A minibinder for a bacterial adenylate cyclase

The binder covers a stretch of bacterial adenylate cyclase that runs from a nonpolar helical patch, across an acidic region, to a hydrophobic surface bordered by another helix. The binder has 67 residues, and its first helix supplies most of the starting contacts. All structures and effects on binding described here are computed, and none is measured.

Target sequence: MTYIDITKIELSHDRLEKLLEQRLGNLDNKKLVAEIDQRIWDLYGEEWCVLFTDLAGFSKQAKDYGIIHFLQTIKESEKMFSPIIEKYDGFVVKSEGDSLIVIFRSPKKAIKCVVEMQYTSQKYNVDRPDVDQIHLCTGMGWGKILRIPGKTVDVFGEEVNFAAKLGEDTAKSGEILITERLAQNFPEVEQIDIVEFGSINSGKQKVFKAIY

Starting binder: SQEERDKRLLDLLLELIEARKELRRAKWDWSNPLTDDPKEIRENYERVVRSEEKKNRVEKQIEEVLQ

Predicted structure:
Amino acid sequence: MTYIDITKIELSHDRLEKLLEQRLGNLDNKKLVAEIDQRIWDLYGEEWCVLFTDLAGFSKQAKDYGIIHFLQTIKESEKMFSPIIEKYDGFVVKSEGDSLIVIFRSPKKAIKCVVEMQYTSQKYNVDRPDVDQIHLCTGMGWGKILRIPGKTVDVFGEEVNFAAKLGEDTAKSGEILITERLAQNFPEVEQIDIVEFGSINSGKQKVFKAIY
Amino acid sequence: SQEERDKRLLDLLLELIEARKELRRAKWDWSNPLTDDPKEIRENYERVVRSEEKKNRVEKQIEEVLQ
């Protein structure tokens, strides 16, 4: 029942599931796999800016201060960030406790959104004890991704994975980390620049940081 | 005690958040393979299956605590 609830529901999900089953059953046939992959990209490939957020120290603070603090942190972060995401036309794909996955049609709006989120959390933290502070980590990417429509929208793709690594694993509180592909197509936004900040994927992908 | 139940529930909720993230990452790897090696592709699919089973087990344990 649980896996059925995740993947059933719409014709587009049924079609994707059938294509993936066909792919899995024919892995030794490289021509057919390539044709299936091309068809999946033709059906679901779209250009999006993707934003990943994470809250630094969330699990430790929850363990240190208990379940009420855990729930309060999630509630306060949602209250803080949801209006900003809506203002800049972001679509929340998933909310996983202390983490959000958001997609935007406009990289310019996405950058403005994440900068306002960072300033808002920093302003929120002023004069609050450390235990109550919200420490926002962010990572962003841009490119063709698979967007799977349905009751719950899913996103897949290599650029999604890079942005996730930046936001969930790499960025520190207050940082906005940016994939190489987004940096190469970085929109002009007043008073916001980028600088090179290292690499991921065994040195094959440069990482950039927004200066805001 | 209520304190023990609250701590177990908190631990399970944190574990559920991580299990959901693990399942999402496993699905990403399976749906966007970095290689055409059939063994590696099948291993990614098996990781999706295992990750979903873990998530389901944690969800069941949460239900048991809340009873």

Each candidate makes one edit to the baseline, the best design so far, and is compared with it.

What does N to S at position 32, in the loop after the binder's first helix, do?

Prediction: Binding is essentially unchanged. Asparagine only grazes target E158 and N161, and serine only grazes target R23, so neither holds much here. Binder D36 loses its salt bridge to target K30 at no evident cost. The baseline keeps N32.

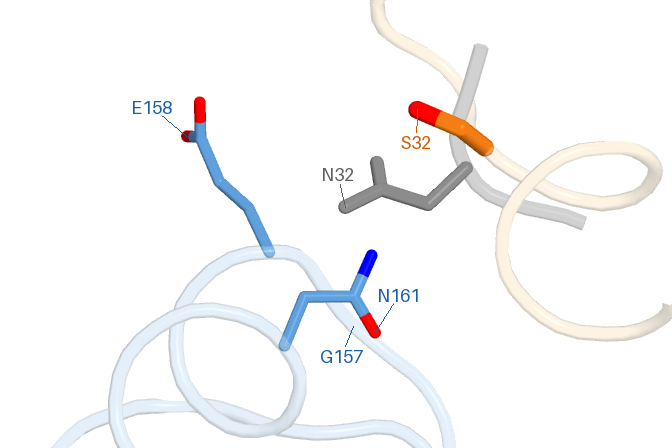
N to S at position 32 near target G157, E158 and N161, with the old side chain gray, the new one orange and target residues blue. Here and below, any dashes link polar atoms that lie close in one sampled model; the text follows the consensus of the predictions, so the two can differ.

How does W to I at position 28, late in the first helix, fare?

Prediction: The candidate is level with the baseline. Tryptophan lies against target F52, F156, V160, N161 and A164 and hydrogen-bonds to the V155 backbone. The smaller isoleucine retains only V160 and N161, but binder D29 gains a hydrogen bond to N161, which may compensate. W28 stays.

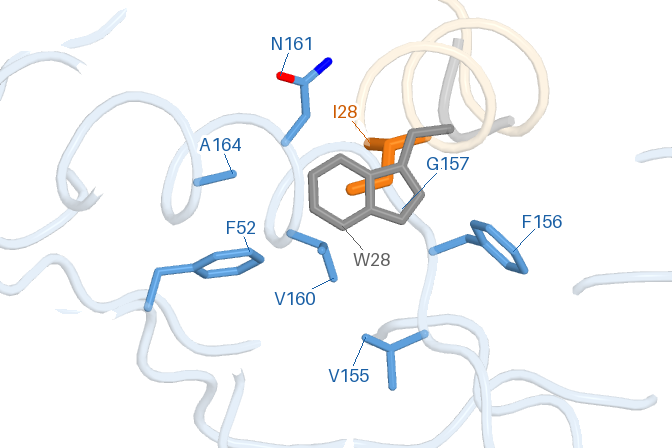
W to I at position 28, with target F52, F156, V160 and N161.

What follows from I to K at position 17, midway along the first helix?

Prediction: There is no appreciable change. Isoleucine touches target F70, E96 and G97, whereas lysine forms a salt bridge with target D98. Binder K21 meanwhile trades its bridges to target D54 and D98 for one to D169, so the charge pairs seem merely rearranged. The edit is not kept.

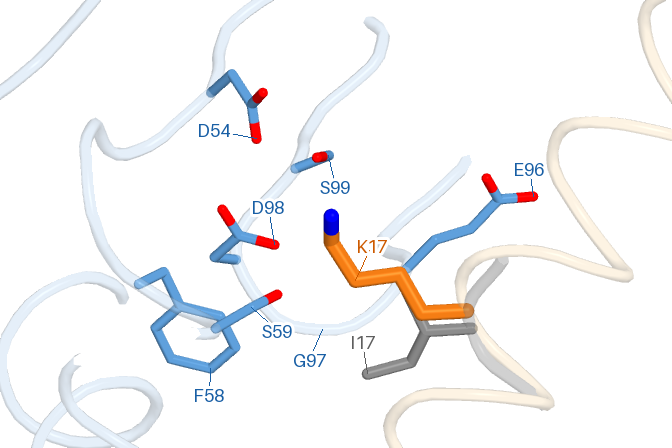
I to K at position 17, with target E96, G97 and D98.

What is the effect of L to H at position 34, in the binder's loop?

Prediction: This edit is expected to hurt. Leucine just brushes target E158, and the more polar histidine finds no stable partner. So faint a contact hardly explains the result, although binder K21 also loses its hydrogen bond to target S99 and its contact with E96. L34 stays.

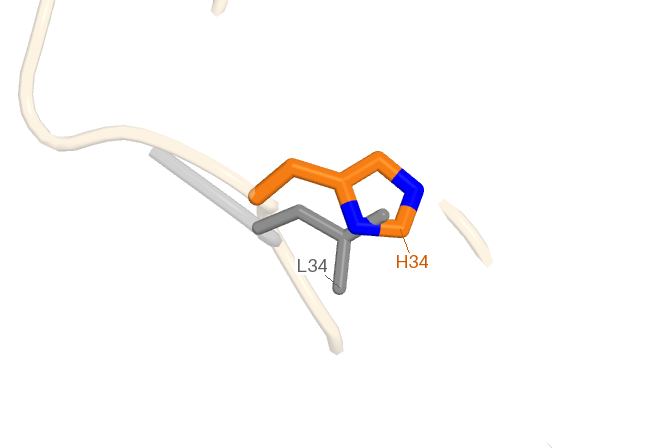
L to H at position 34, with the old binder overlaid on the new pose and no target residue near enough to draw.

How does W to Y at position 28 compare?

Prediction: It brings a predicted gain. Tyrosine keeps the contacts with target F52, F156, V160, N161 and A164, though the hydrogen bond to V155 goes, as does binder D36's bridge to target K30. The smaller ring may sit more comfortably on this largely hydrophobic surface, but the contacts alone do not explain the gain. Y28 enters the baseline.

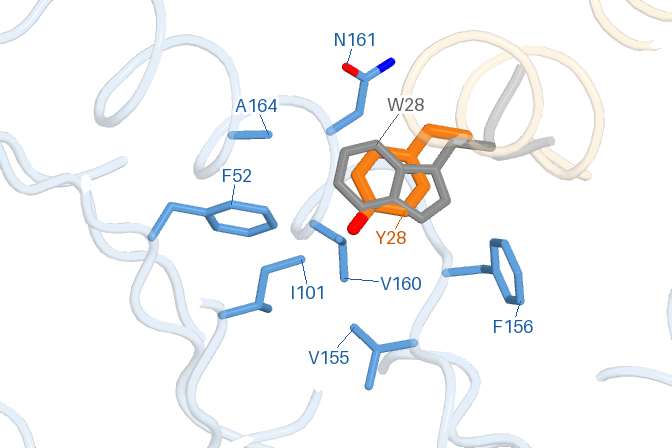
W to Y at position 28, with target F52, F156, V160 and A164.

What happens with K to R at position 27, in the first helix?

Prediction: The result is a predicted loss, despite the conserved charge. Lysine only skims target E17 and F156, and arginine makes no lasting contact. Neighboring binder Y28 slips off target A164, but the cause of the loss remains unclear. The baseline retains K27.

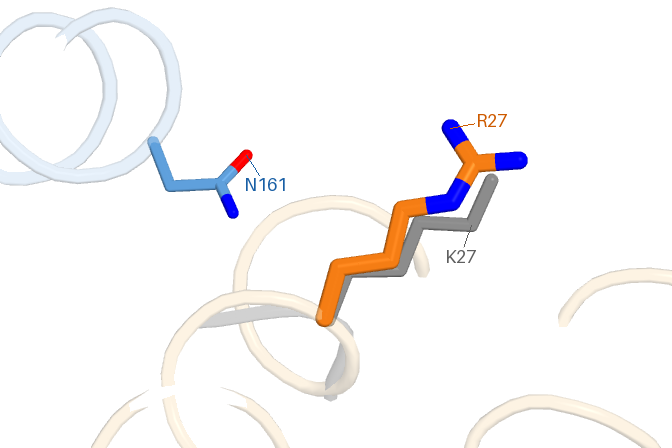
K to R at position 27 near target N161, with the old binder overlaid on the new pose.

What does I to D at position 17 do?

Prediction: It is expected to hurt badly. Isoleucine rests on target F70 and G97, while aspartate gives up that packing and brings a negative charge close to target D98. Binder K21 and R24 also stop packing against target E96. Since lysine is tolerated here, charge repulsion is a likelier cause than lost packing alone. I17 stays.

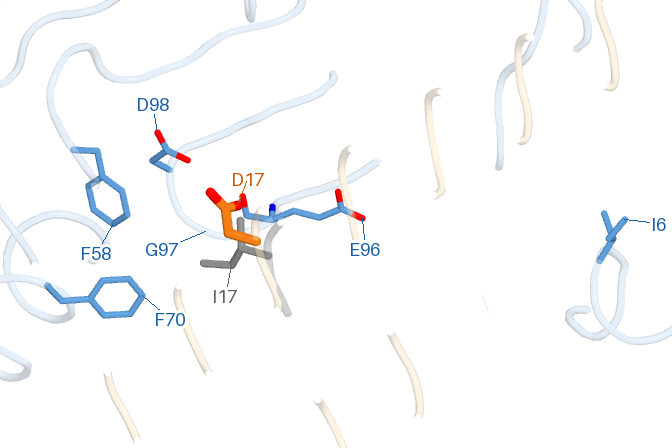
I to D at position 17, with target F70, E96, G97 and D98.

How does R to N at position 24, in the first helix, turn out?

Prediction: This is a predicted loss. Arginine forms salt bridges with target E96 and E168 and lies against I101. The short, neutral asparagine manages only a hydrogen bond to E168, and the binder shifts, bringing its K27 near the like charge of target K94. The site appears to need arginine's reach and positive charge, so R24 remains.

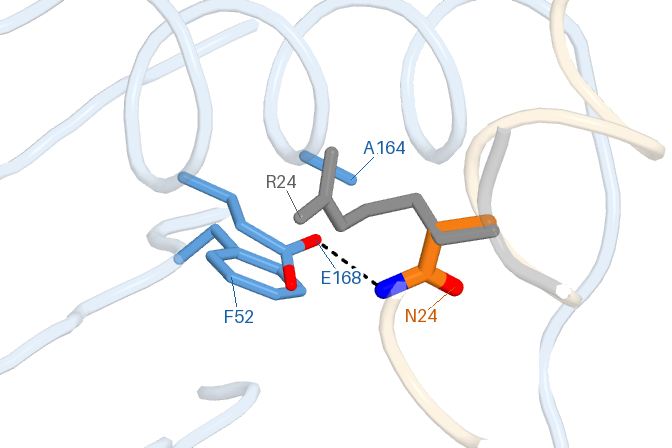
R to N at position 24 with target F52, A164 and E168, the old binder overlaid on the new pose.

What comes of Y to R at position 28?

Prediction: The edit is expected to hurt. Of tyrosine's partners, target F52, F156, V160, N161 and A164, arginine keeps only N161. Binder R25 also loses a salt bridge to target D169. A charged group probably suits this surface less well than tryptophan, tyrosine or isoleucine does. Y28 stays.

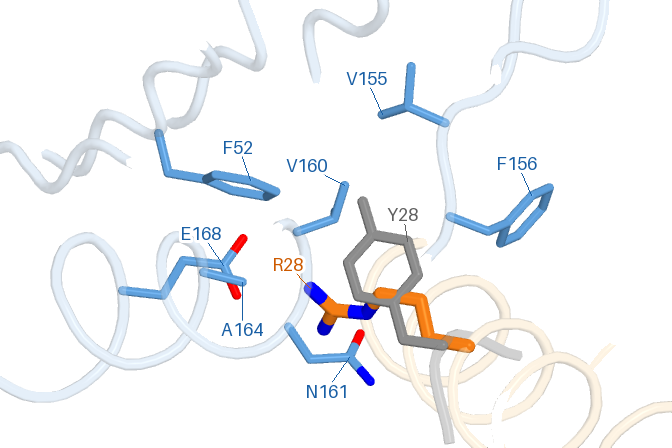
Y to R at position 28, with target F52, F156, V160 and N161.

What about S to V at position 31, at the end of the first helix?

Prediction: This edit is expected to help. Both residues touch target F156, but valine offers the aromatic ring a compact nonpolar surface in place of a hydroxyl, plausibly a better match. Binder N32 now meets target G157, while binder Y28 leaves target A164. V31 is carried forward.

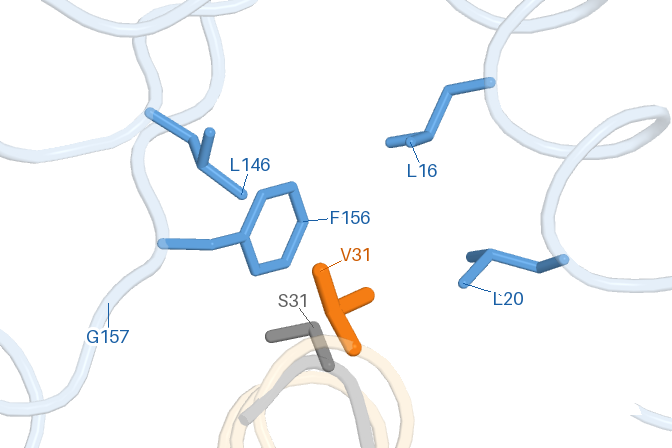
S to V at position 31, with target L20, L146 and F156.

Does P to A at position 38, in the binder's second helix, matter?

Prediction: Binding stays about the same. Proline and alanine both sit against target L27, suggesting that a small nonpolar side chain suffices and the ring is dispensable. The baseline keeps P38.

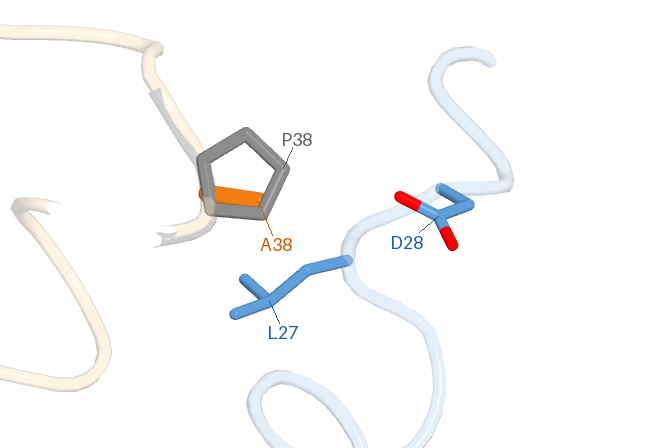
P to A at position 38, with target L27 and D28.

How does Y to I at position 28 fare with V31 in place?

Prediction: The effect is neutral. Tyrosine contacts target F52, F156 and V160, whereas isoleucine contacts F156 and N161. New hydrogen bonds, from binder D29 to target N161 and from the backbone of binder W30 and V31 to target R23, may offset the reduced packing. Y28 is retained.

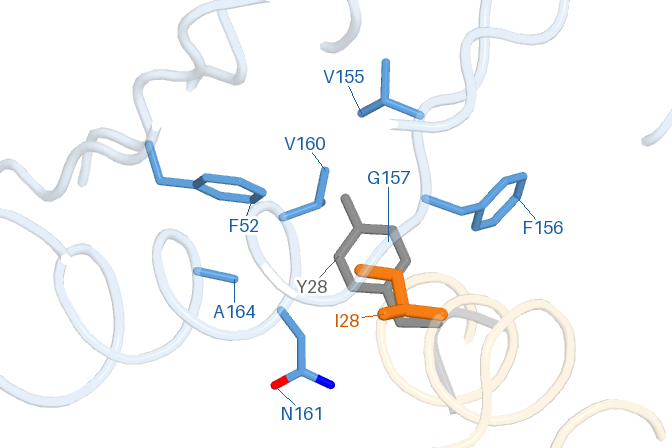
Y to I at position 28, with target F52, F156, V160 and N161.

What does N to S at position 32 do on the present baseline?

Prediction: Here it yields a predicted gain. Asparagine simply rests on target G157. Serine keeps that contact, hydrogen-bonds to the G157 backbone and uses its own backbone to bond to target N161. The backbone of binder W30 and V31 also engages target R23, and binder L34 reaches target F162. The same edit is neutral in the starting design, so Y28, V31 or both probably position the loop for these bonds. S32 joins the baseline.

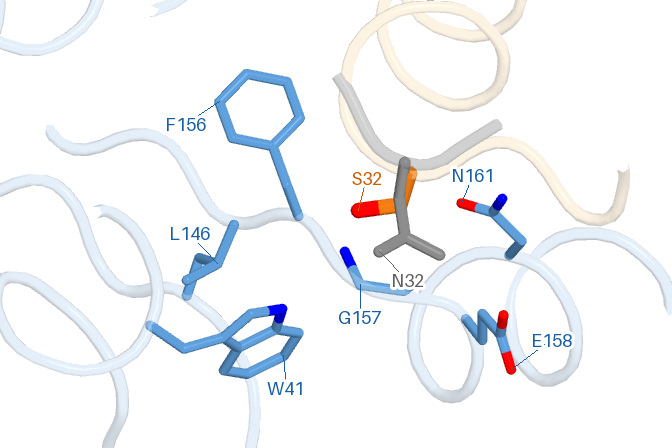
N to S at position 32, with target F156, G157, E158 and N161.

What is the outcome of L to M at position 34?

Prediction: It makes little difference. Methionine, also nonpolar and similar in size, preserves leucine's contacts with target E158 and F162. Binder R25 loses its bridge to target D169 without apparent penalty. L34 stays.

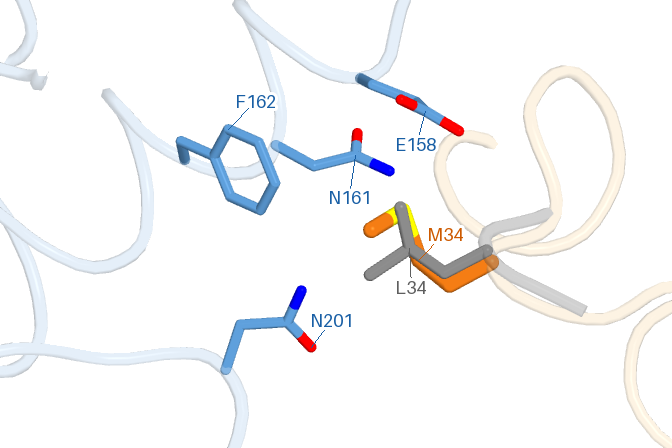
L to M at position 34, with target E158, N161 and F162.

What does I to R at position 41, in the second helix, bring?

Prediction: It brings a predicted loss. Isoleucine lies against target L27. Arginine keeps that contact but also presses on target R23, putting positive charges together, and the binder's W30 backbone loses its hydrogen bond to R23. Repulsion is the likely cause, and I41 is retained.

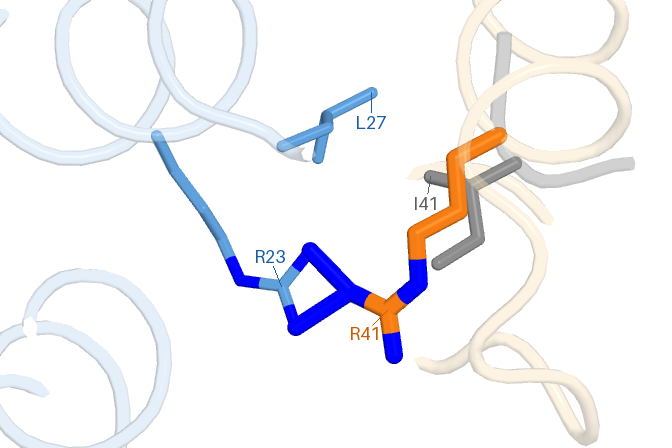
I to R at position 41, with target R23 and L27.

How does V to L at position 31 compare?

Prediction: The edit is expected to hurt. Leucine still touches target F156 and also reaches target L20, yet the backbone hydrogen bonds from binder positions 30 and 31 to target R23, and from binder S32 to target N161, disappear. The longer side chain probably pushes this segment out of place. V31 stays.

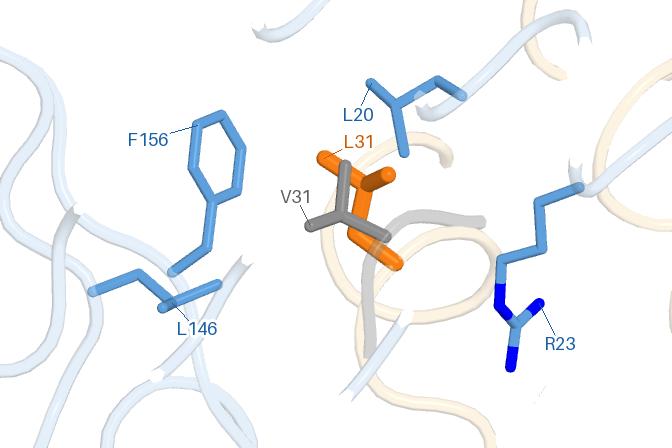
V to L at position 31, with target L20, R23 and F156.

The best design overall combines W to Y at position 28, S to V at position 31 and N to S at position 32. It shows a large predicted gain over the start, and its interface is modelled with confidence.

Final binder: SQEERDKRLLDLLLELIEARKELRRAKYDWVSPLTDDPKEIRENYERVVRSEEKKNRVEKQIEEVLQ

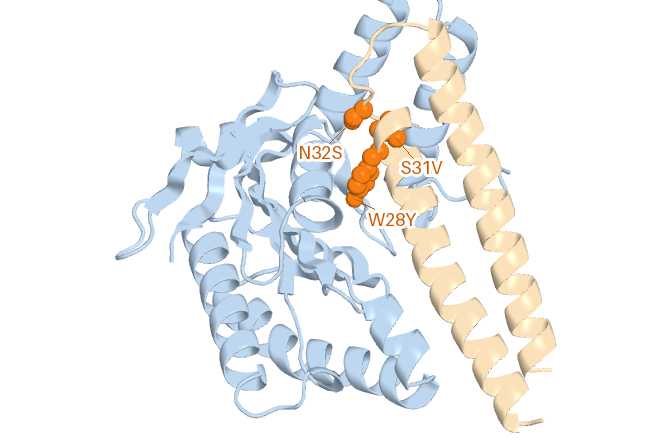
The final complex, with the target pale blue, the binder pale orange and the side chains that differ from the start as orange spheres.

For this target, the predictions favor a helix whose chemistry changes along its length. Binder L9, L10, L13 and L14 cover the patch around target I67 and F70, though these positions are never varied. Binder K21, R24 and R25 then pair long, positive side chains with target D54, D98, E96, E168 and D169. Among them only R24 is edited, and asparagine there is a predicted loss. Position 17 accepts isoleucine or lysine, but aspartate beside target D98 is strongly disfavored.

Around target F156, the predictions favor an uncharged, hydrophobic residue at binder position 28, with tyrosine ahead of tryptophan and isoleucine matching it once V31 is present. They favor compact valine at 31 and, alongside Y28 and V31, serine at 32 to hydrogen-bond with the target backbone. Leucine or methionine suits position 34, while binder W30, P38 and I41 cover the region of target L20, L24 and L27. The other choices the predictions warn against are arginine at binder positions 27, 28 or 41, histidine at 34 and the bulkier leucine at 31.